Substitutions in a minibinder against an addiction module antitoxin

The target is an addiction module antitoxin from Alphaproteobacteria.

Target sequence: MAITLENYDSAEHFTDPAAQDELIRDAIEQGDAGYLAHAIGIVLRANGMTKAQSDTGMKRQALYRAFSQAGNPTLDTFLKALKSAGLEITIKHATAA

Starting binder, the first template: SEAEKEIKSLVKILEDEKAVKKMSDKELKRVINDLLDAIEELLKERGLEESAKLLKEDIAPPLRAYLDFVMENKKAFKEFRFEEILEKFSQ

Predicted structure:
Amino acid sequence: MAITLENYDSAEHFTDPAAQDELIRDAIEQGDAGYLAHAIGIVLRANGMTKAQSDTGMKRQALYRAFSQAGNPTLDTFLKALKSAGLEITIKHATAA
Amino acid sequence: SEAEKEIKSLVKILEDEKAVKKMSDKELKRVINDLLDAIEELLKERGLEESAKLLKEDIAPPLRAYLDFVMENKKAFKEFRFEEILEKFSQ
């Protein structure tokens, strides 16, 4: 038995916008910037990297680096990626715990 | 090894369609999380630290989120073949 993880791409599970919403919600809830960047990368790949490149003006390799667990995209890059993914940011004050 | 024994046990549970259908969403999430943790441990035991890191950091978090989504959507859960996913990890 050989375990081959390199052939597994989570983006295959996230073509449904509702699943994409849950992924992003989970990443924001965790509060981990790397996971959020990775989650956005998954959504971009699920929607198609050619579209993401066109919408952001970024080369494929740059998108992969920026939106990986180790990535730390600039705020501008982050906003461009959200727009490409059709995602909107809404900010509300937290309710009292 | 303890990890191998745990993986075999958890896979048997997930391969039993009747057992899976009787499990609550919480129980199923726990079994899946335990399986992922056991696979990570097995990879570490075999000296495959890079594969264990890939599983922990890149694969497991979004897969857990996806499985939460599937479990909340009862219809999508029935179409989700846990055996097929486990085969991809076990190959």
């Amino acid at each position: 038995m050989a375990i081959t993880l390199e052939n597994y791409d989570s983006a295959e599970h996230f073509t449904d916008p509702a699943a994409q919403d849950e992924l992003i919600r989970d990443a924001i809830e965790q509060g981990d910037a790397g996971y959020l960047a990775h989650a956005i990368g998954i959504v971009l790949r699920a929607n198609g990297m050619t579209k993401a490149q066109s919408d952001t003006g970024m080369k494929r390799q740059a998108l992969y680096r920026a939106f990986s667990q180790a990535g730390n995209p600039t705020l501008d890059t982050f906003l461009k990626a959200l727009k490409s993914a059709g995602l909107e940011i809404t900010i509300k004050h937290a309710t009292a715990a | 090894s303890e990890a191998e024994k745990e993986i075999k046990s958890l896979v048997k549970i997930l391969e039993d369609e009747k057992a899976v259908k009787k499990m609550s969403d919480k129980e199923l999430k726990r079994v899946i999380n335990d399986l992922l943790d056991a696979i990570e441990e097995l990879l570490k035991e075999r000296g495959l630290e890079e594969s264990a890191k890939l599983l922990k950091e890149d694969i497991a978090p979004p897969l857990r989120a996806y499985l939460d989504f599937v479990m909340e959507n009862k219809k999508a859960f029935k179409e989700f073949r846990f055996e097929e996913i486990l085969e991809k990890f076990s190959q």

All structures and effects on binding described here are computed estimates, untested by experiment.

1. What do D58E and F69M do together in binder helix 4? Computed binding goes down sharply. In the template, D58 makes a backbone hydrogen bond with target H38, and F69 rests against target A18, A19 and E22. The mutant cannot be placed reliably on the target. Flexible methionine may replace the flat ring poorly, but either substitution could be responsible.

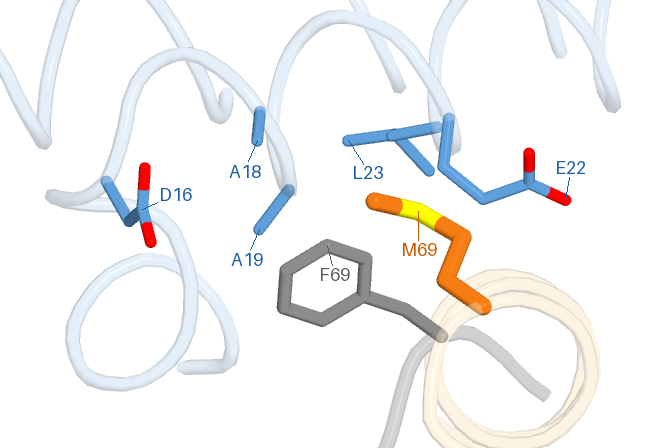
F69M, overlaid on the template's pose, with the old side chain gray, the new one orange and target D16, A18, A19, E22 and L23 blue. These views use one predicted model apiece and draw its polar contacts as dashes; some don't hold up in repeat predictions, and the text doesn't count them.

2. How does L43Q in helix 3 fare? It is expected to reduce affinity greatly. L43 only grazes target L5, yet the mutant has no dependable bound model. So small a contact hardly explains the loss; polar glutamine may disturb the binder's own packing.

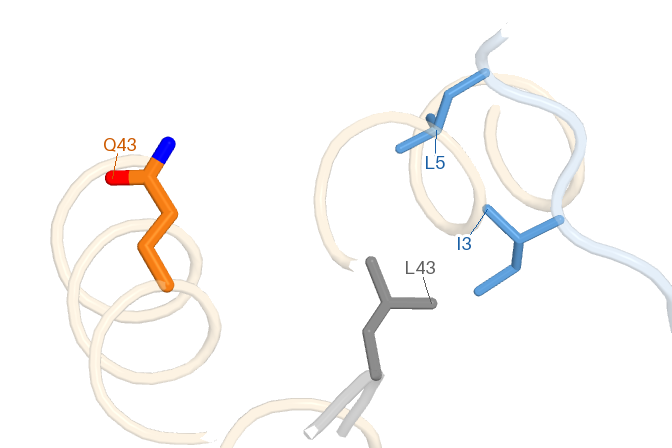
L43Q, overlaid on the template's pose, near target I3 and L5.

3. Does I85L in helix 6 matter? Yes, it is expected to enhance affinity. Isoleucine has no consistent target contact, whereas leucine lightly touches target Y8 and H13, and binder I7 gains contact with target M1. Moving the side chain's branch point may improve the fit beside these rings. This mutant becomes the template.

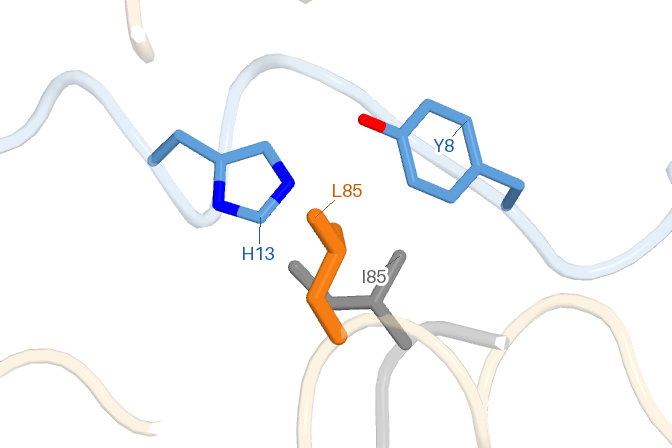
I85L beside target Y8 and H13.

4. What follows from reversing a charge in helix 1 with K8D? Computed binding stays about level, and the template is kept. The faint contact of K8 with target M1 disappears, as does that of binder I7, suggesting that neither contributes much.

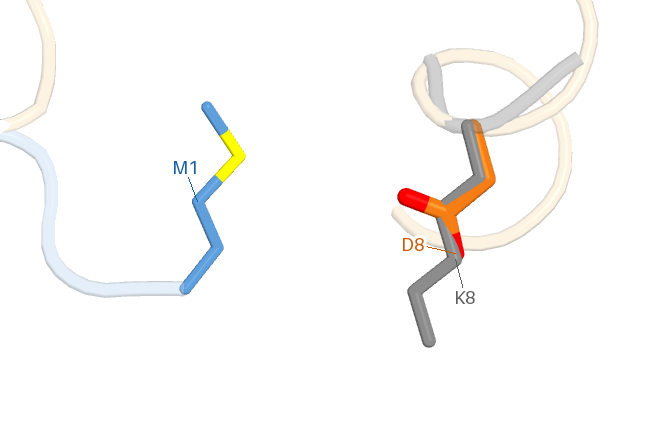
K8D near target M1.

5. What if E4S in helix 1 accompanies E57P in helix 4? A large drop in affinity is expected. E4 and E57 merely brush target M1 and Q69, respectively, but the mutant finds no convincing placement. Proline lacks a backbone amide hydrogen and could distort helix 4, although its effect is not separated from that of E4S.

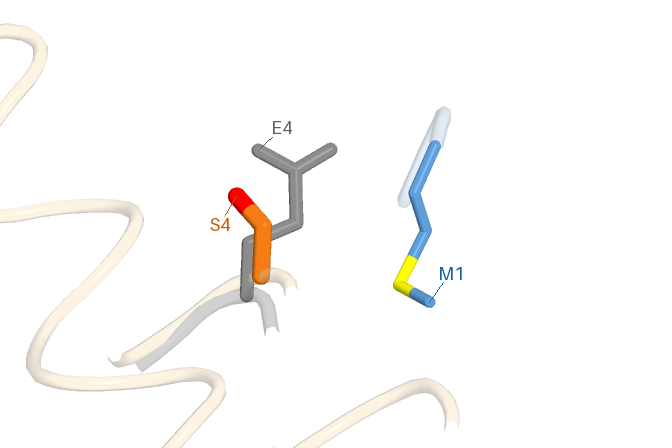
E4S, overlaid on the template's pose, near target M1.

6. How do R46I in helix 3 and K88R in helix 6 affect binding? Computed binding falls steeply. Isoleucine cannot make the hydrogen bond that R46 gives to the backbone of target M1. R88 keeps the salt bridge to target E12 but trades packing against target Y8 for a hydrogen bond to the backbone of target N7. Either loss could matter.

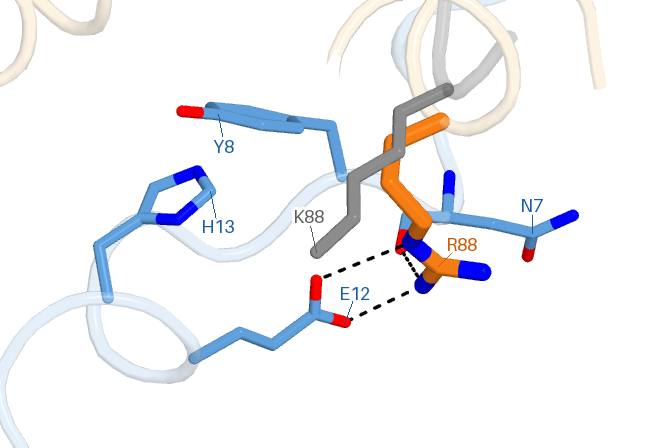
K88R among target N7, Y8, E12 and H13.

7. What comes of replacing two aspartates, with D25R in helix 3 and D68M in helix 4? Computed binding goes up. Binder D25 has no lasting target contact, while the new arginine forms salt bridges with target E22 and E29 and lies against target R25 despite their like charges. M68 packs against target E22, where D68 brings a second negative charge.

The binder also shifts: its K29 pairs with target D26 and E29, and its R64 with D26, while its I7, I39 and F89 lose contacts with target M1, I3 and T4, respectively. Better charge matching with this acidic helix probably explains the gain. Both substitutions enter the template.

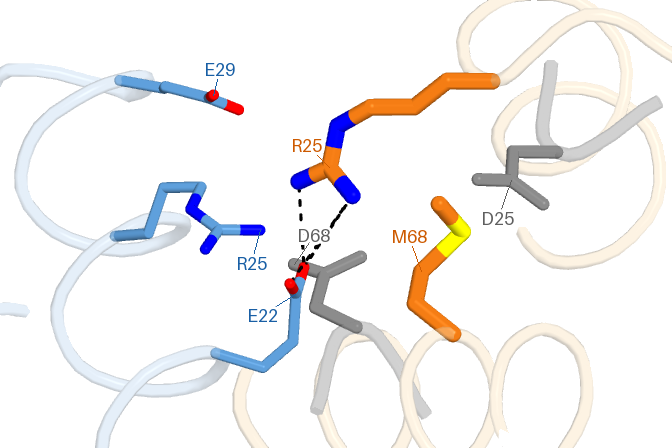
D25R and D68M with target E22, R25 and E29, the old binder overlaid on the new pose.

8. Does S51I in helix 4 change anything? Expected affinity is essentially unchanged. Serine already contacts target L5, and isoleucine reaches target I3 as well. The added hydrophobic contact brings no evident benefit, so S51 stays.

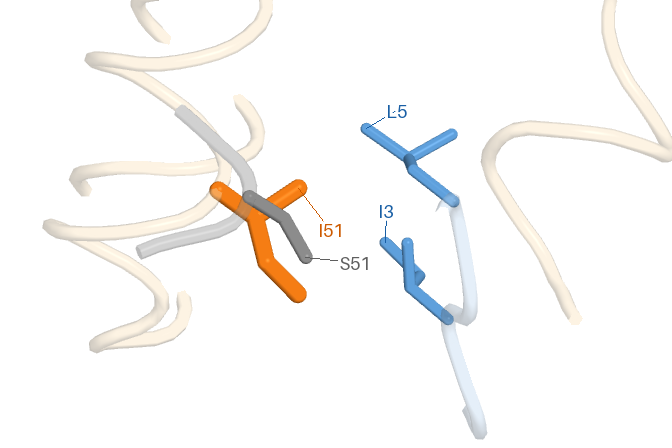
S51I beside target I3 and L5.

9. What about E6T in binder helix 1? Computed binding holds steady, and the substitution is not adopted. Neither side chain engages the target consistently, which fits a position with little role at the interface.

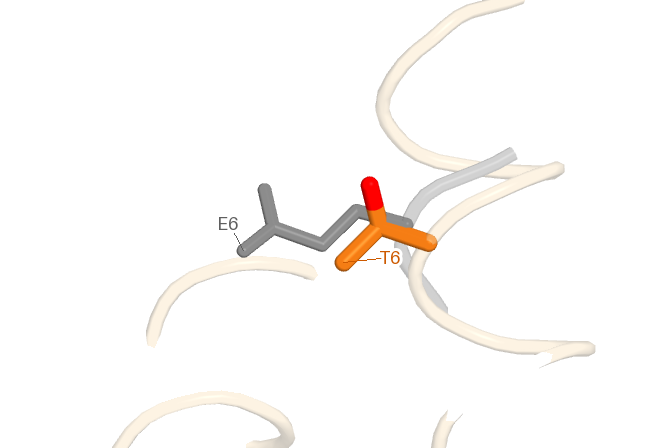
Binder E6T, with no target residue close enough to draw.

10. How does helix 4 respond to M68H with F69K? The pair is expected to reduce affinity severely. In the template, M68 meets target E22, and F69 covers target D16, A18, A19 and E22. The mutant yields no trustworthy complex. Although lysine could complement the nearby acids, the two alanines and the carbon chain of E22 may prefer a nonpolar partner. The separate effects are unknown.

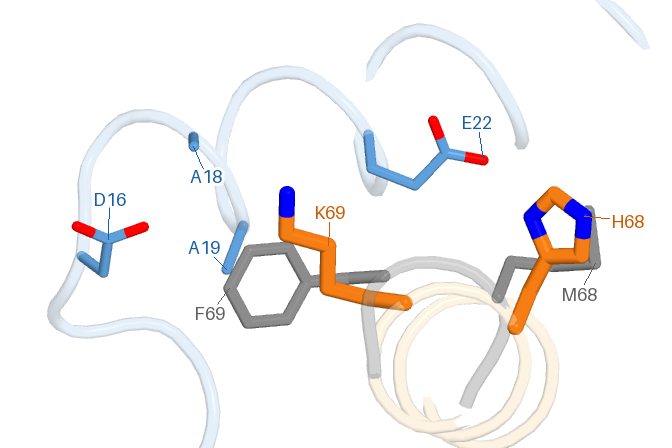
F69K and M68H with target D16, A18, A19 and E22.

11. What happens when P62L in helix 4 is paired with K88R? Computed binding goes far down. P62 nestles against target S10, H38 and I42; leucine keeps S10 and I42 but exchanges H38 for Y35. Binder A65 also loses target E22. R88 retains target Y8 and E12 and adds I3. Leucine may be too bulky here, but K88R appears in both this mutant and mutant 6, so it cannot be cleared.

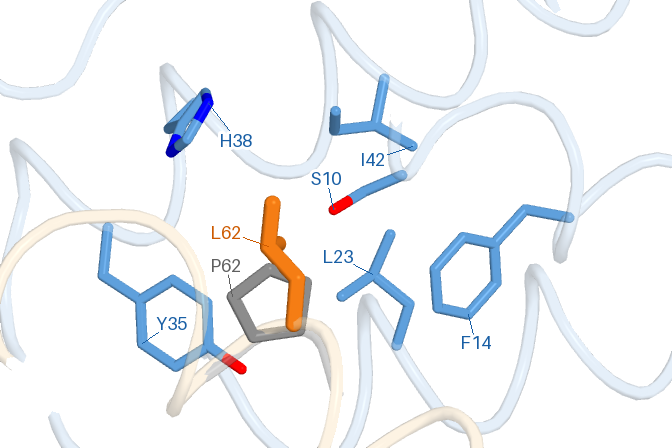
P62L among target S10, F14, L23, Y35, H38 and I42.

12. What does an aromatic ring do in helix 6, through E87F? It leaves predicted affinity about where it is. Neither glutamate nor phenylalanine makes a persistent target contact, so the ring apparently has nothing to bind. The template keeps E87.

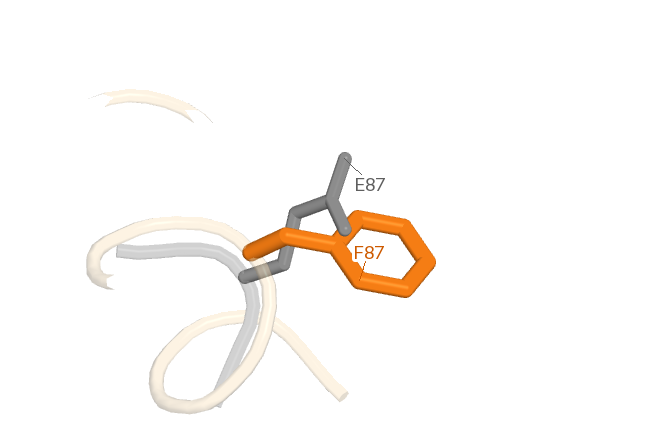
E87F, with no target residue within drawing range.

13. And what does a ring do in helix 4, through L55F? This substitution is expected to enhance affinity. Leucine only skims target L5, whereas phenylalanine packs against it, and binder L43 gains contact with target I3. The larger side chain plausibly fills space beside these hydrophobic residues. F55 is carried forward.

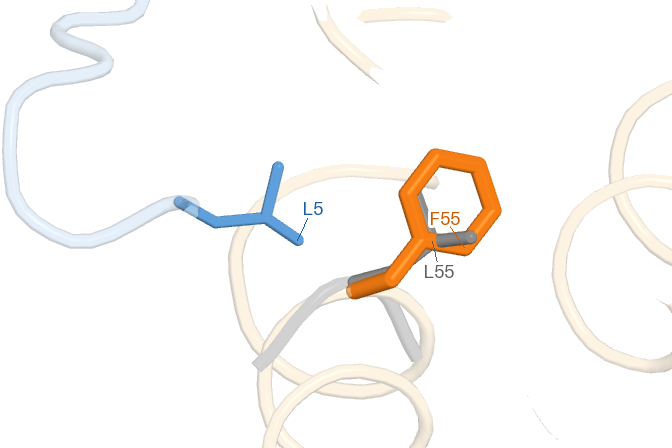
L55F beside target L5.

14. How do E72T in helix 4 and Q91F at the binder's C-terminus fare together? Computed binding rises, making this mutant the template. E72 sits near the like charge of target E22, while neutral T72 makes no regular target contact. Residue 91 touches target A2 only lightly before and after, and binder L43 loses target I3. Relief of repulsion is a plausible cause, though neither substitution is tested alone.

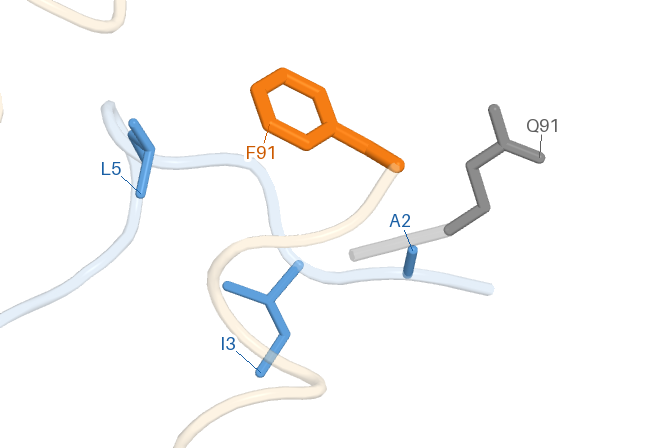
Q91F near target A2, I3 and L5.

15. What is the effect of R64F in helix 4? It is expected to reduce affinity markedly. R64 forms a salt bridge with target D26 and lies along target Q30, while phenylalanine scarcely reaches D26. Binder K29 also loses its bridge to D26, and binder R25 and F69 lose packing with target R25 and D16, respectively. The arginine appears to anchor a wider set of contacts.

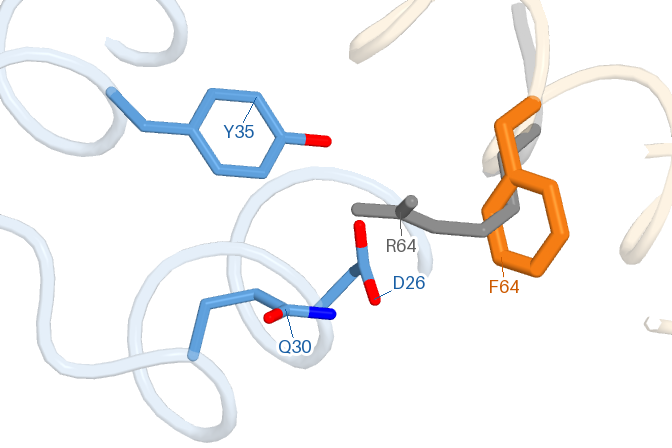
R64F with target D26, Q30 and Y35.

16. What results from L63V and A65T, both in helix 4? Computed binding drops a long way. V63 meets target Y8 more fully than L63 does, and T65 keeps alanine's contacts with target E22, L23 and D26 while adding a hydrogen bond to D26. However, binder M68 and F69 both lose target E22, and binder R25 loses its packing with target R25. Threonine may crowd a close fit, or two beta-branched residues may strain the helix.

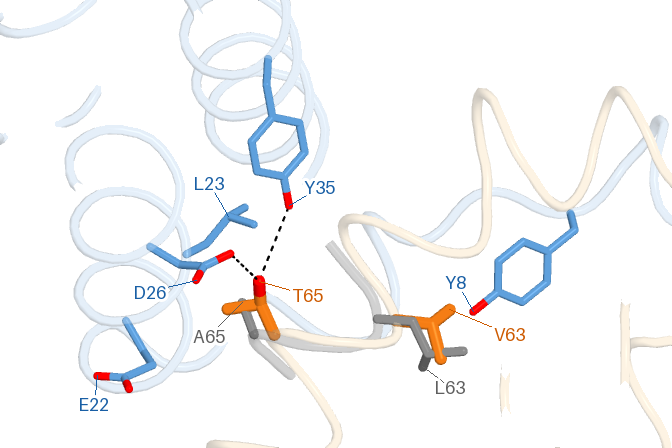
A65T and L63V with target Y8, E22, L23, D26 and Y35.

17. What if binder R25D restores the original aspartate, alongside S90T in the terminal loop? Computed binding goes down. Aspartate gives up the salt bridge with target E22 and the packing against target R25, and T90 loses serine's slight contact with target A2. Binder K29 now sits near the like charge of target R25, although binder D58 gains a backbone hydrogen bond with target H38. The lost bridge is a likely cause, consistent with mutant 7, but S90T may contribute.

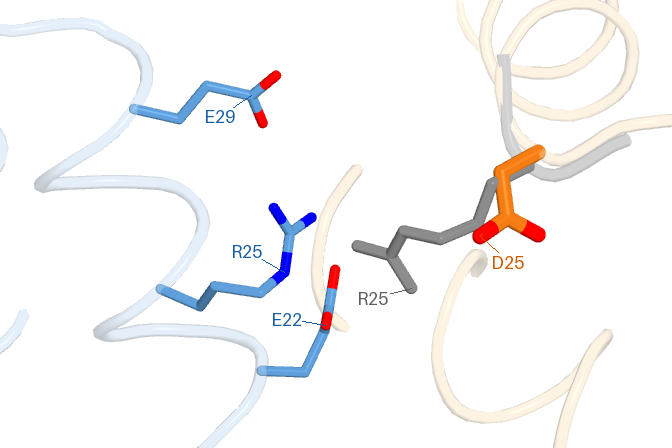
Binder R25D with target E22, R25 and E29.

18. How does R64E fare together with F91I? Expected affinity is greatly reduced. E64 replaces the salt bridge to target D26 with a like-charge encounter and loses target Q30, while I91 gives up a marginal contact with target A2. Given mutant 15, the loss of arginine probably dominates.

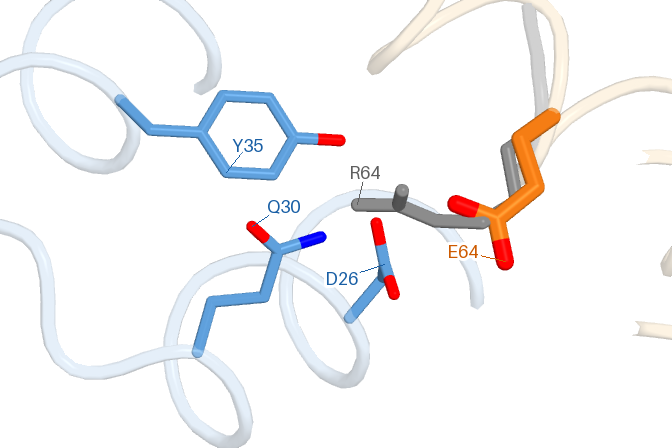
R64E with target D26, Q30 and Y35.

The best design overall is mutant 14, which carries D25R, L55F, D68M, E72T, I85L and Q91F. Its computed binding is far better than that of the starting binder, and its interface is modeled with confidence.

Final sequence: SEAEKEIKSLVKILEDEKAVKKMSRKELKRVINDLLDAIEELLKERGLEESAKLFKEDIAPPLRAYLMFVMTNKKAFKEFRFEELLEKFSF

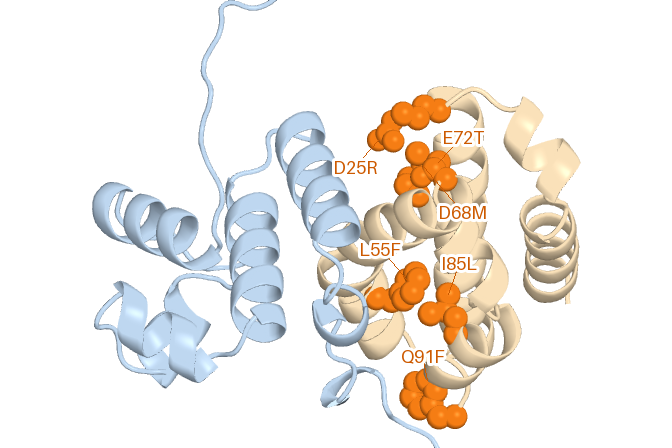
The final complex, with the target pale blue, the binder pale orange and side chains that differ from the start as orange spheres.

The predictions favor a binder whose helix 4 carries most of the interface, supported by helices 3 and 6. Facing target E22, D26 and E29, they favor positive side chains, most clearly binder R64 and also R25 and K29, with uncharged residues at 68 and 72. Around target L5 and Y8, they favor hydrophobic side chains at binder L54, F55, I59, L85 and F89, with K88 reaching target E12. The best model also keeps compact P61, P62 and A65 close against the target's helices, aromatic Y66 on target H13 and F14, and F69 over target A18 and A19.

The predictions argue against acids facing the acidic helix and against polar glutamine at binder position 43. Less certainly, because the evidence comes from paired substitutions, they disfavor extra bulk at 62 or 65, proline at 57, and replacing R46, F69 or K88.